Substitutions in a minibinder directed at a DUF433 domain-containing protein

The target is a DUF433 domain-containing protein with the sequence: MMAKIVVNPEILDGKPIIEGTRLSVEHVLGLLASGMSKAEIIADYPELNEENIQAVQAYAAGRTYPSWALRNGVIIDLPTTRDRA

The starting minibinder has the sequence: MSRMEFFSLMADRAAEKIGGMSKDEAKEQLPVLQAFSHFVSKIDDPEHAELKRQTLEQLKNIIEYLKRKIAQ

Computed backbone of the complex, before any changes:
């Protein structure tokens, strides 16, 4: 278990964040959506590593499932994602 | 910069880059754009409602483009 996305209702209003950083998943997702490579993102945010960015990509892949699958924990079960507080 | 303004800028940059993507790059990027569009749709920012609408329309067009690229 090398990278974690964590959700804590008491932190950042329950936004998914990359454990050990100040960066939310949505922020990194925006950088990826803009077309930045992993190397470019890490150059700008050196607290991130490739595994963190891969975890956001895996999180995104889970969010493309039908909403009932997302609600039933498909994204929550990602190997690097914790959805507990 | 507001959250909506940041997301709008990221969508603009996405639109600039999609034309050069290979089929494999489009496959990797499509779920990213779909997830991003979902987060944008959930933003409650009435002061940027026009920007939000424009950004969602742009993301829809980007997503359609990527789907076509993948289907080639």
């Amino acid at each position: 278990m090398m990278a974690k996305i964590v959700v804590n209702p008491e932190i950042l209003d329950g936004k998914p964040i990359i454990e050990g950083t100040r960066l939310s998943v949505e922020h990194v997702l925006g950088l990826l959506a803009s077309g930045m490579s992993k190397a470019e993102i890490i150059a700008d945010y050196p607290e991130l590593n490739e595994e963190n960015i891969q975890a956001v990509q895996a999180y995104a892949a889970g969010r493309t499932y039908p909403s009932w699958a997302l609600r039933n924990g498909v994204i929550i079960d990602l190997p690097t994602t914790r959805d507990r507080a | 910069m507001s959250r909506m303004e940041f997301f709008s800028l990221m969508a603009d940059r996405a639109a600039e880059k999609i034309g050069g993507m290979s089929k494999d790059e489009a496959k990797e990027q499509l779920p990213v754009l779909q997830a991003f569009s979902h987060f944008v749709s959930k933003i409650d920012d009435p002061e940027h409602a026009e920007l939000k609408r424009q950004t969602l329309e742009q993301l829809k067009n980007i997503i359609e483009y990527l789907k076509r690229k993948i289907a080639q």

All structures and outcomes described here are computed predictions, and none has been measured.

The first step gives the binder leucine in place of Phe6 and asparagine in place of Phe7. In its first helix, Phe6 rests against target His27 and Leu31, and Phe7 against target Glu26. The predicted outcome for binding is a steep decline, so the starting design remains the running best. No reliable complex emerges. Removing two adjacent rings probably costs packing surface, though neither substitution is isolated.

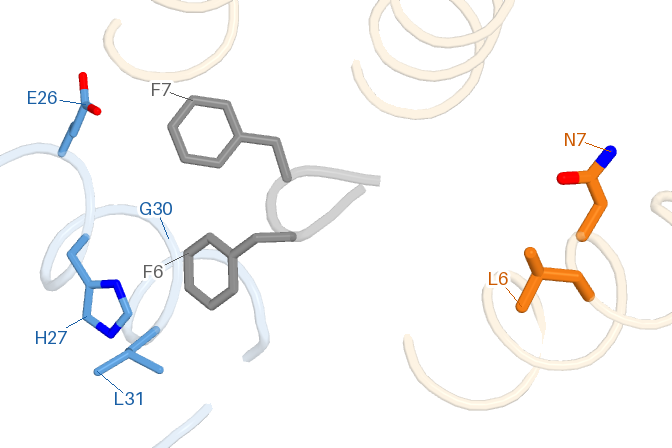
Leucine and asparagine in place of Phe6 and Phe7, overlaid near target Glu26, His27 and Leu31, with old side chains gray, new ones orange and target residues blue. Here and below, any dashes link polar atoms that lie close in one sampled model; the text counts only contacts that most of the models share.

Step 2 puts tyrosine in place of both Phe7, which meets target Glu26, and Phe36, which reaches from the second helix to target Leu29, Gly30 and Ala33. With these substitutions, the binder is expected to bind less avidly. Both rings keep their partners, and Tyr7 adds a hydrogen bond to target Glu26. The contacts do not explain the decline, although burying a hydroxyl against nonpolar surface could be costly.

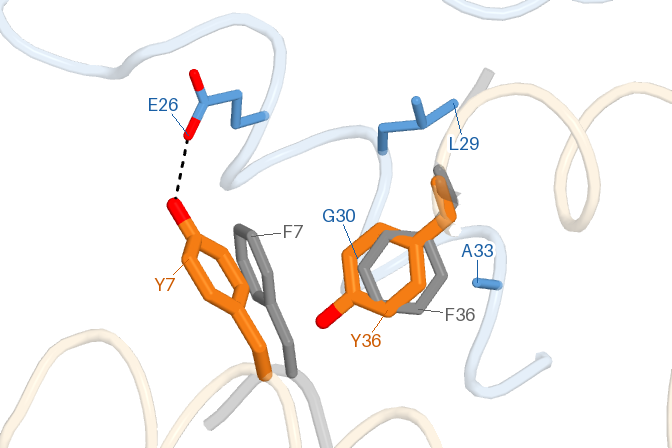
Tyrosine in place of Phe7 and Phe36, beside target Glu26, Leu29, Gly30 and Ala33.

Step 3 introduces tryptophan in place of Leu33 and histidine in place of Phe36, two residues that lie against target Ala33. Predicted binding is greatly weakened relative to the running best. The binder cannot be placed with confidence; crowding at position 33 or polarity at position 36 may be responsible.

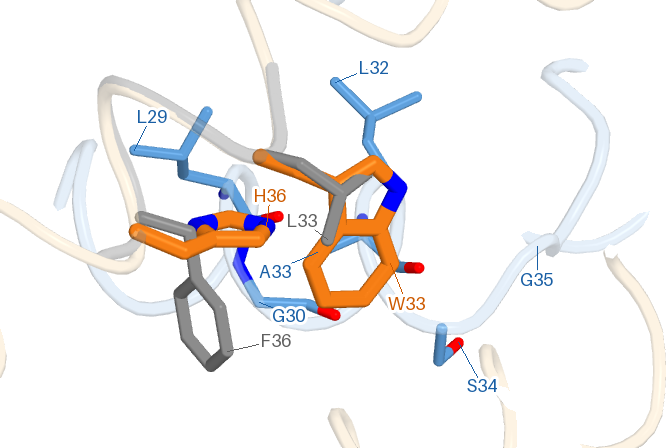
Tryptophan and histidine in place of Leu33 and Phe36, overlaid near target Leu29, Gly30 and Ala33.

Step 4 tries phenylalanine in place of Ala14, which grazes target Ala33 and Ser34, and proline in place of Lys17, which grazes target Ser34 and Gly35. For this variant, modelled binding deteriorates sharply. Its contacts are uncertain, but proline lacks the amide hydrogen a helix relies on, and the ring may not fit.

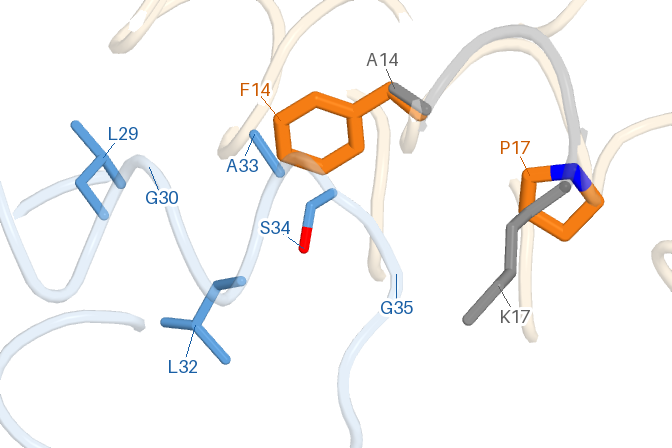
Phenylalanine and proline in place of Ala14 and Lys17, overlaid near target Ala33, Ser34 and Gly35.

In step 5, the binder receives threonine in place of Phe6, the partner of target His27 and Leu31, and leucine in place of Arg13, which leans on target Ser34. The computed outcome is a large decline in binding. No dependable arrangement is found. Threonine is small and a poor helix former, which may contribute.

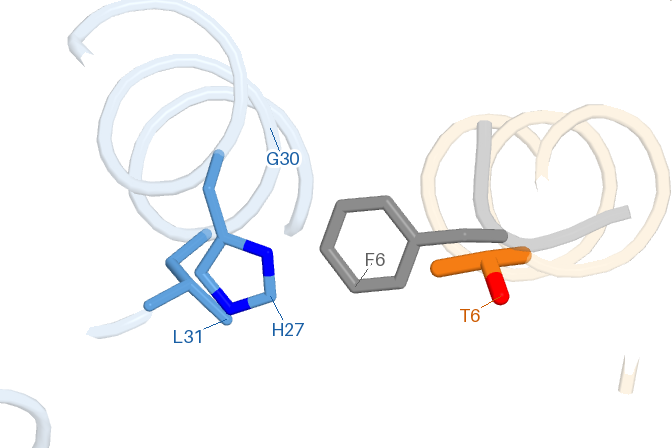
Threonine in place of Phe6, overlaid near target His27, Gly30 and Leu31.

Step 6 sets phenylalanine in place of Val32, which touches target Leu32 and Ala33, and tryptophan in place of Phe39, which touches target Glu26, Leu29 and Tyr59. With this pair, the binder is predicted to bind far less avidly. Its position is unresolved, perhaps because enlarging side chains already in contact forces the surfaces apart.

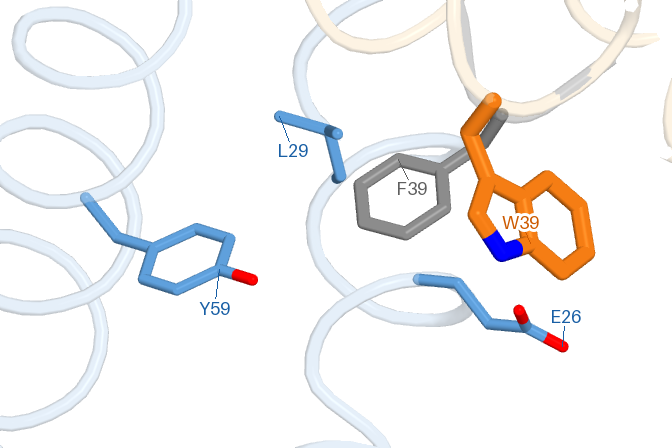
Tryptophan in place of Phe39, overlaid near target Glu26, Leu29 and Tyr59.

Step 7 has serine in place of Arg13 and methionine in place of Ala14. The arginine rests on target Ser34, while the alanine only brushes that residue and target Ala33. The prediction is for binding much weaker than that of the running best. Without a trustworthy complex, lost reach at position 13 and added bulk at position 14 both remain possible causes.

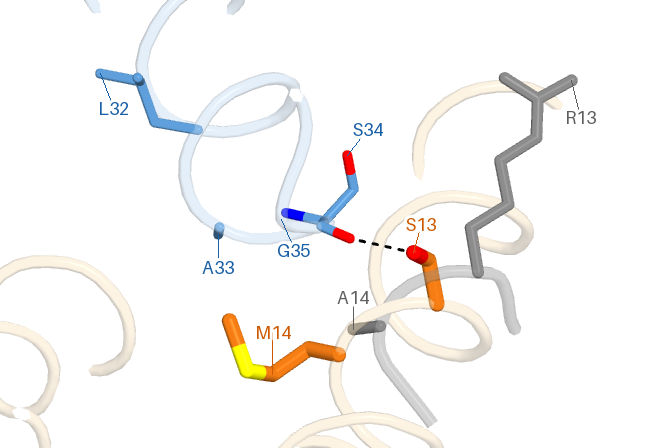
Serine and methionine in place of Arg13 and Ala14, beside target Ala33 and Ser34.

Step 8 brings tryptophan in place of Met4, which has no lasting target contact, and glycine in place of Pro31, which skims target Ala60 and Ala61. For this variant, predicted binding improves greatly, and it becomes the running best. Neither new residue steadily touches the target. Elsewhere, binder Phe6 trades target Leu31 for Gly30, binder Ala35 trades target Leu29 for Ala61, and binder His38 also reaches target Ala61. Removing proline may let the second helix settle differently, but the tryptophan could contribute too.

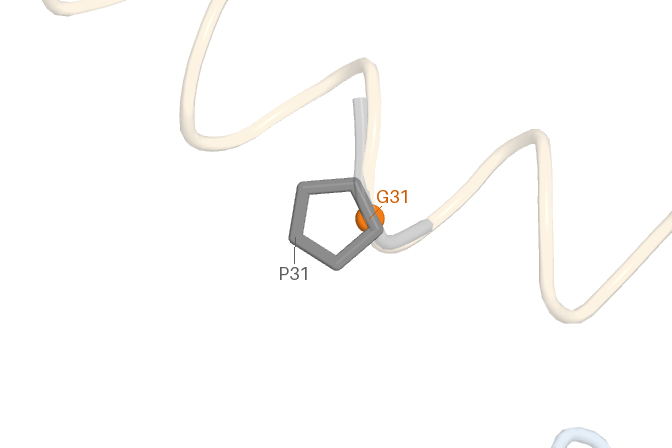
Glycine in place of Pro31, with the earlier binder overlaid and no target residue near enough to draw.

Step 9 puts leucine in place of Phe6, now against target His27 and Gly30, and phenylalanine in place of Leu33, against target Ala33. The expected outcome for binding is a severe decline. No convincing complex forms, suggesting that hydrophobic character alone is insufficient and that shape matters at one or both positions.

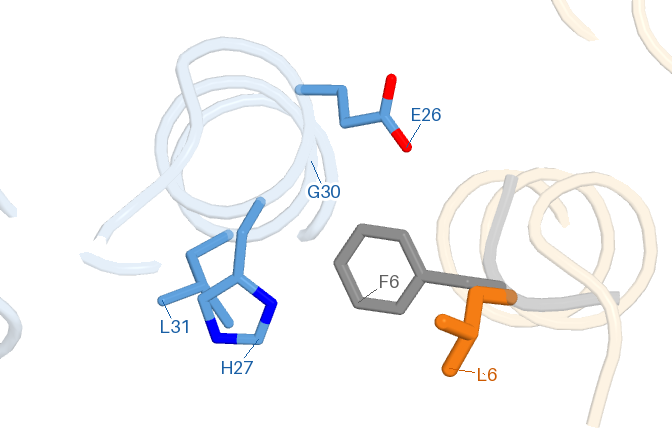
Leucine in place of Phe6, overlaid near target His27, Gly30 and Leu31.

Step 10 combines leucine in place of Phe6, the partner of target His27 and Gly30, with tyrosine in place of Phe36, which covers target Leu29, Gly30 and Ala33. With both, the binder is modelled as binding much less avidly. Tyr36 keeps those contacts, but Leu6 holds none steadily, and binder Met10 loses target Leu31. Leucine may be too short, although the hydroxyl at position 36 is also suspect after step 2.

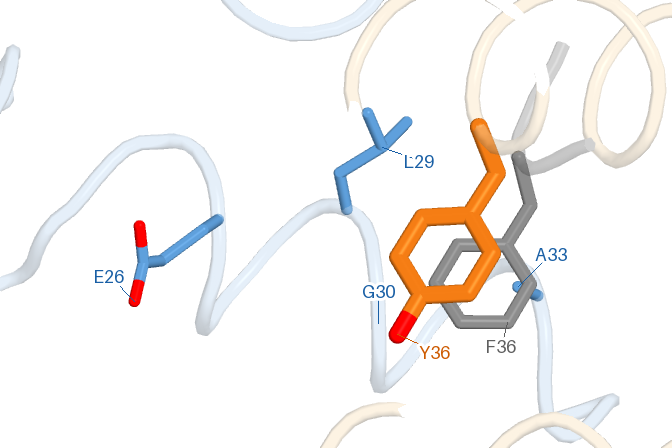
Tyrosine in place of Phe36, beside target Leu29, Gly30 and Ala33.

Step 11 introduces lysine in place of Phe6, which lies on target His27 and Gly30, and isoleucine in place of Thr55, a third-helix residue without stable target contact. Predicted binding is about unchanged relative to the running best, which is retained. Neither new residue engages the target; binder Met10 loses target Leu31, and binder Phe36 loses target Gly30. The ring's contacts thus seem dispensable here, unless isoleucine compensates for them.

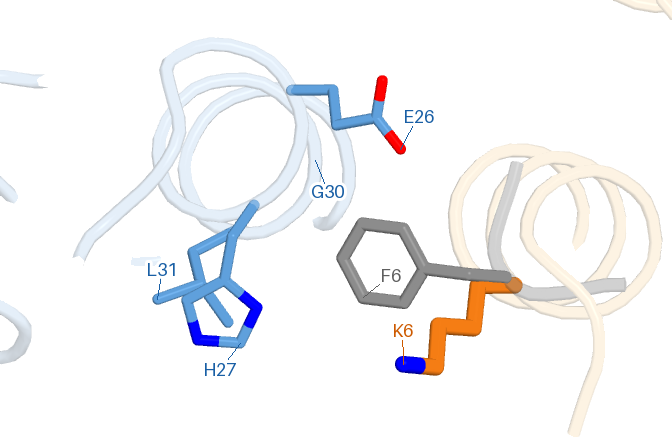
Lysine in place of Phe6, beside target Glu26, His27 and Gly30.

Step 12 tries isoleucine in place of Leu33 and histidine in place of Phe36. Both original residues meet target Ala33, and the ring also meets target Leu29 and Gly30. For this variant, computed binding deteriorates markedly. As in step 3, no reliable placement results. The shared histidine may be too polar for this patch, though it is never tested alone.

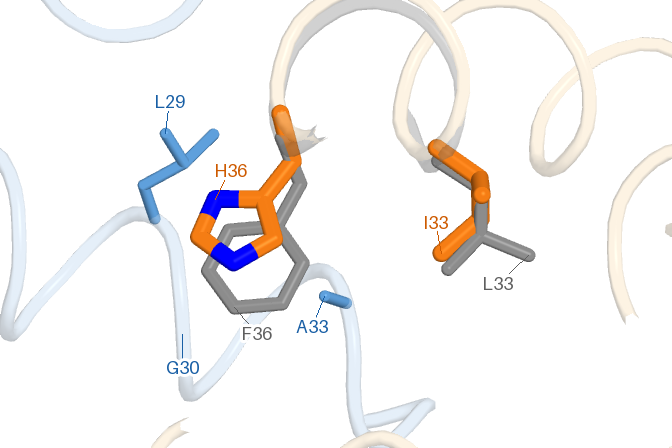
Isoleucine and histidine in place of Leu33 and Phe36, overlaid near target Leu29, Gly30 and Ala33.

In step 13, the binder receives tyrosine in place of Phe6, which lies on target His27 and Gly30, and isoleucine in place of the noncontacting Thr55. The predicted outcome for binding is an improvement, and both substitutions join the running best. Tyr6 keeps the ring's packing and hydrogen bonds to the backbone of target His27 and Leu31. Binder Met10 and Phe36 lose the same contacts as in step 11. That variant differs only at position 6, so tyrosine accounts for the advantage over it, plausibly by combining packing with a polar anchor.

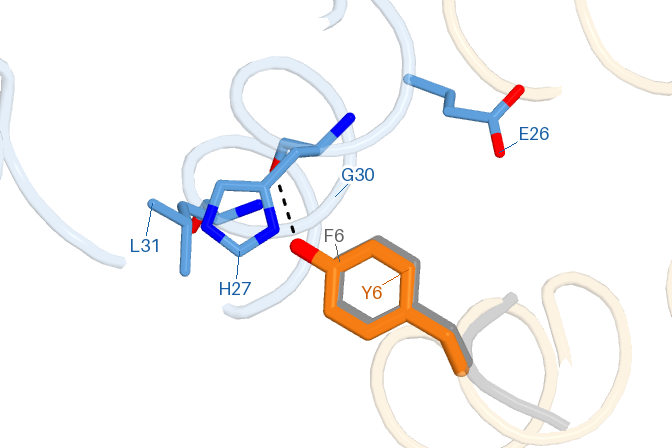
Tyrosine in place of Phe6, beside target His27, Gly30 and Leu31.

Step 14 sets glutamate in place of Tyr6, with its bonds to the target backbone, and tyrosine in place of Ala35, which abuts target Ala60 and Ala61. With these, the binder is expected to bind far less avidly. Glu6 merely brushes target His27, and Tyr35 touches only target Ala61, which binder His38 loses. Binder Met10 and Phe36 regain target Leu31 and Gly30, respectively. Lost hydrogen bonds, repulsion from target Glu26 and crowding at position 35 could all contribute.

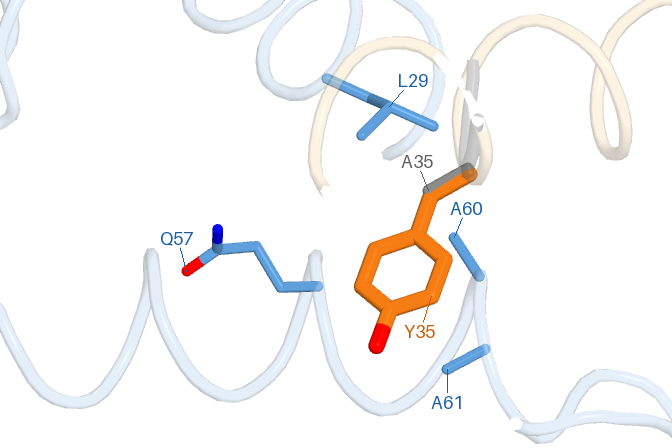
Tyrosine in place of Ala35, with the earlier binder overlaid, near target Leu29, Ala60 and Ala61.

Step 15 has proline in place of Gln29, which hydrogen bonds to the backbone of target Leu32 and Ala33, and phenylalanine in place of Leu33, which rests on target Ala33. Modelled binding is greatly weakened relative to the running best. The new contacts cannot be assigned. Proline cannot donate hydrogen bonds, and the ring may be too bulky, as the aromatic replacements for Leu33 in steps 3 and 9 also suggest.

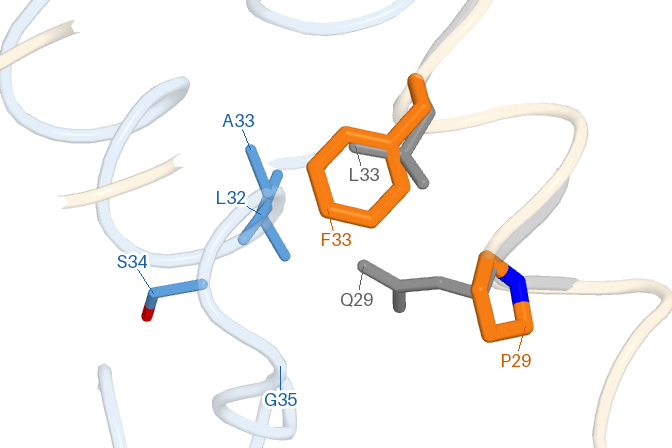
Proline and phenylalanine in place of Gln29 and Leu33, overlaid near target Leu32 and Ala33.

Step 16 brings arginine in place of Lys17, which skims target Ser34 and Gly35, and leucine in place of Phe39, which now spans target Pro16, Val25, Glu26, Leu29, Tyr59 and Ala60. For this variant, predicted binding deteriorates. Arg17 settles against target Gly35, but Leu39 retains only target Glu26 and Leu29. Binder Ala35 gains target Leu29 and binder Phe36 regains target Gly30, while binder His38 loses target Ala61. Leucine probably underfills the space the ring occupied, outweighing the gains.

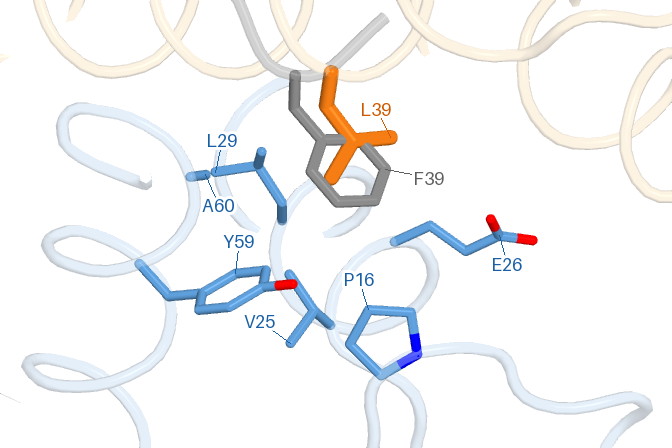
Leucine in place of Phe39, among target Pro16, Val25, Glu26, Leu29, Tyr59 and Ala60.

Step 17 puts serine in place of both Ala14, lightly touching target Ala33 and Ser34, and Phe36, lying on target Leu29 and Ala33. The computed outcome for binding is a steep decline. No credible complex is obtained. Small, polar serine would cover the nonpolar patch poorly and may destabilize either helix.

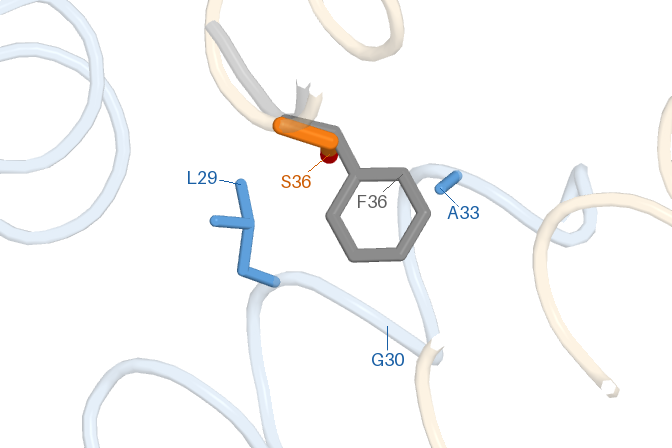
Serine in place of Phe36, overlaid near target Leu29, Gly30 and Ala33.

Step 18 introduces arginine in place of Gln29, bonded to the backbone of target Leu32 and Ala33, and methionine in place of Phe36, against target Leu29 and Ala33. With this pair, the binder is predicted to bind much as before, and the running best is kept. Arg29 preserves the backbone bonds, Met36 touches only target Leu29, and binder Met10 loses target Ser34. Another long hydrogen bond donor and a flexible nonpolar chain apparently make adequate replacements, at least together.

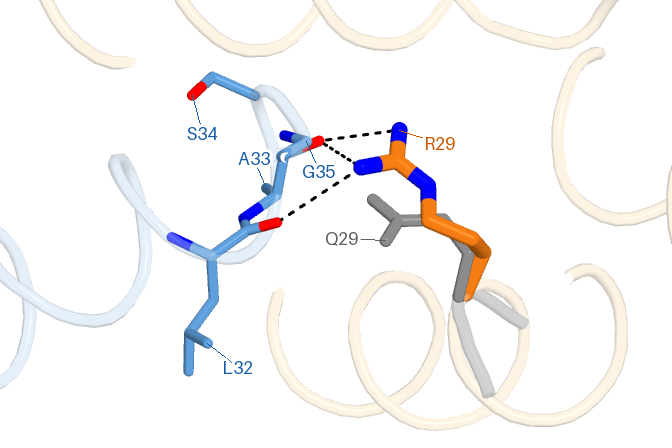
Arginine in place of Gln29, beside target Leu32, Ala33 and Ser34.

Step 19 tries tyrosine in place of Ala35, which faces target Ala60 and Ala61, and tryptophan in place of Phe36, which faces target Leu29 and Ala33. Expected binding is much weakened relative to the running best. The complex is poorly defined, perhaps because two enlarged neighbors cannot fit where the helices approach closely.

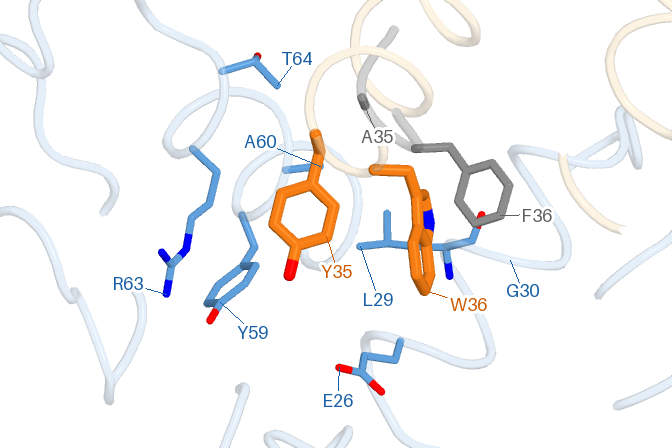
Tyrosine and tryptophan in place of Ala35 and Phe36, near target Leu29, Gly30, Tyr59 and Ala60.

The best design overall comes from step 13 and is predicted to bind far better than the start. It carries Trp4, Tyr6, Gly31 and Ile55, in the sequence: MSRWEYFSLMADRAAEKIGGMSKDEAKEQLGVLQAFSHFVSKIDDPEHAELKRQILEQLKNIIEYLKRKIAQ

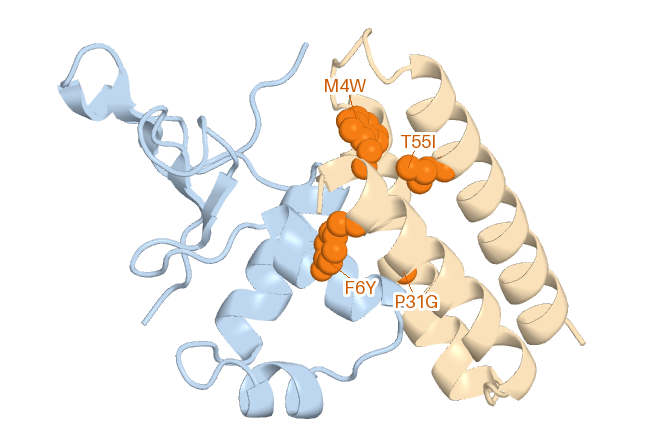
The final complex, with the target pale blue, the binder pale orange and side chains that differ from the start as orange spheres.

The predictions favor a binder that lays two helices across the target's surface from Glu26 to Ser34 and reaches target Tyr59 to Ala61. On the binder's first helix, they favor tyrosine at position 6, whose ring packs while its hydroxyl can bond to target backbone; lysine is tolerated alongside Ile55 but offers less. Binder Phe7, Met10 and Arg13 supply further packing. Binder Arg3, which is never varied, forms a salt bridge with target Glu26 despite lying near target Lys15.

On the second helix, the favored pattern is a long hydrogen bond donor at position 29, moderate aliphatic side chains at 32 and 33, and a small residue at 35. Position 36 suits a nonpolar side chain, phenylalanine or possibly methionine, and position 39 suits phenylalanine, whose ring bridges both target segments. Glycine at 31 and tryptophan at 4 are favored as a pair, so residues without steady target contact also deserve attention.

The predictions disfavor variants with new helical prolines, extra bulk at binder positions 14, 32, 33 or 35, polar residues or tryptophan at 36, leucine or tryptophan at 39, and leucine, threonine or glutamate at 6. Because every step changes two residues, these preferences for single positions remain inferences.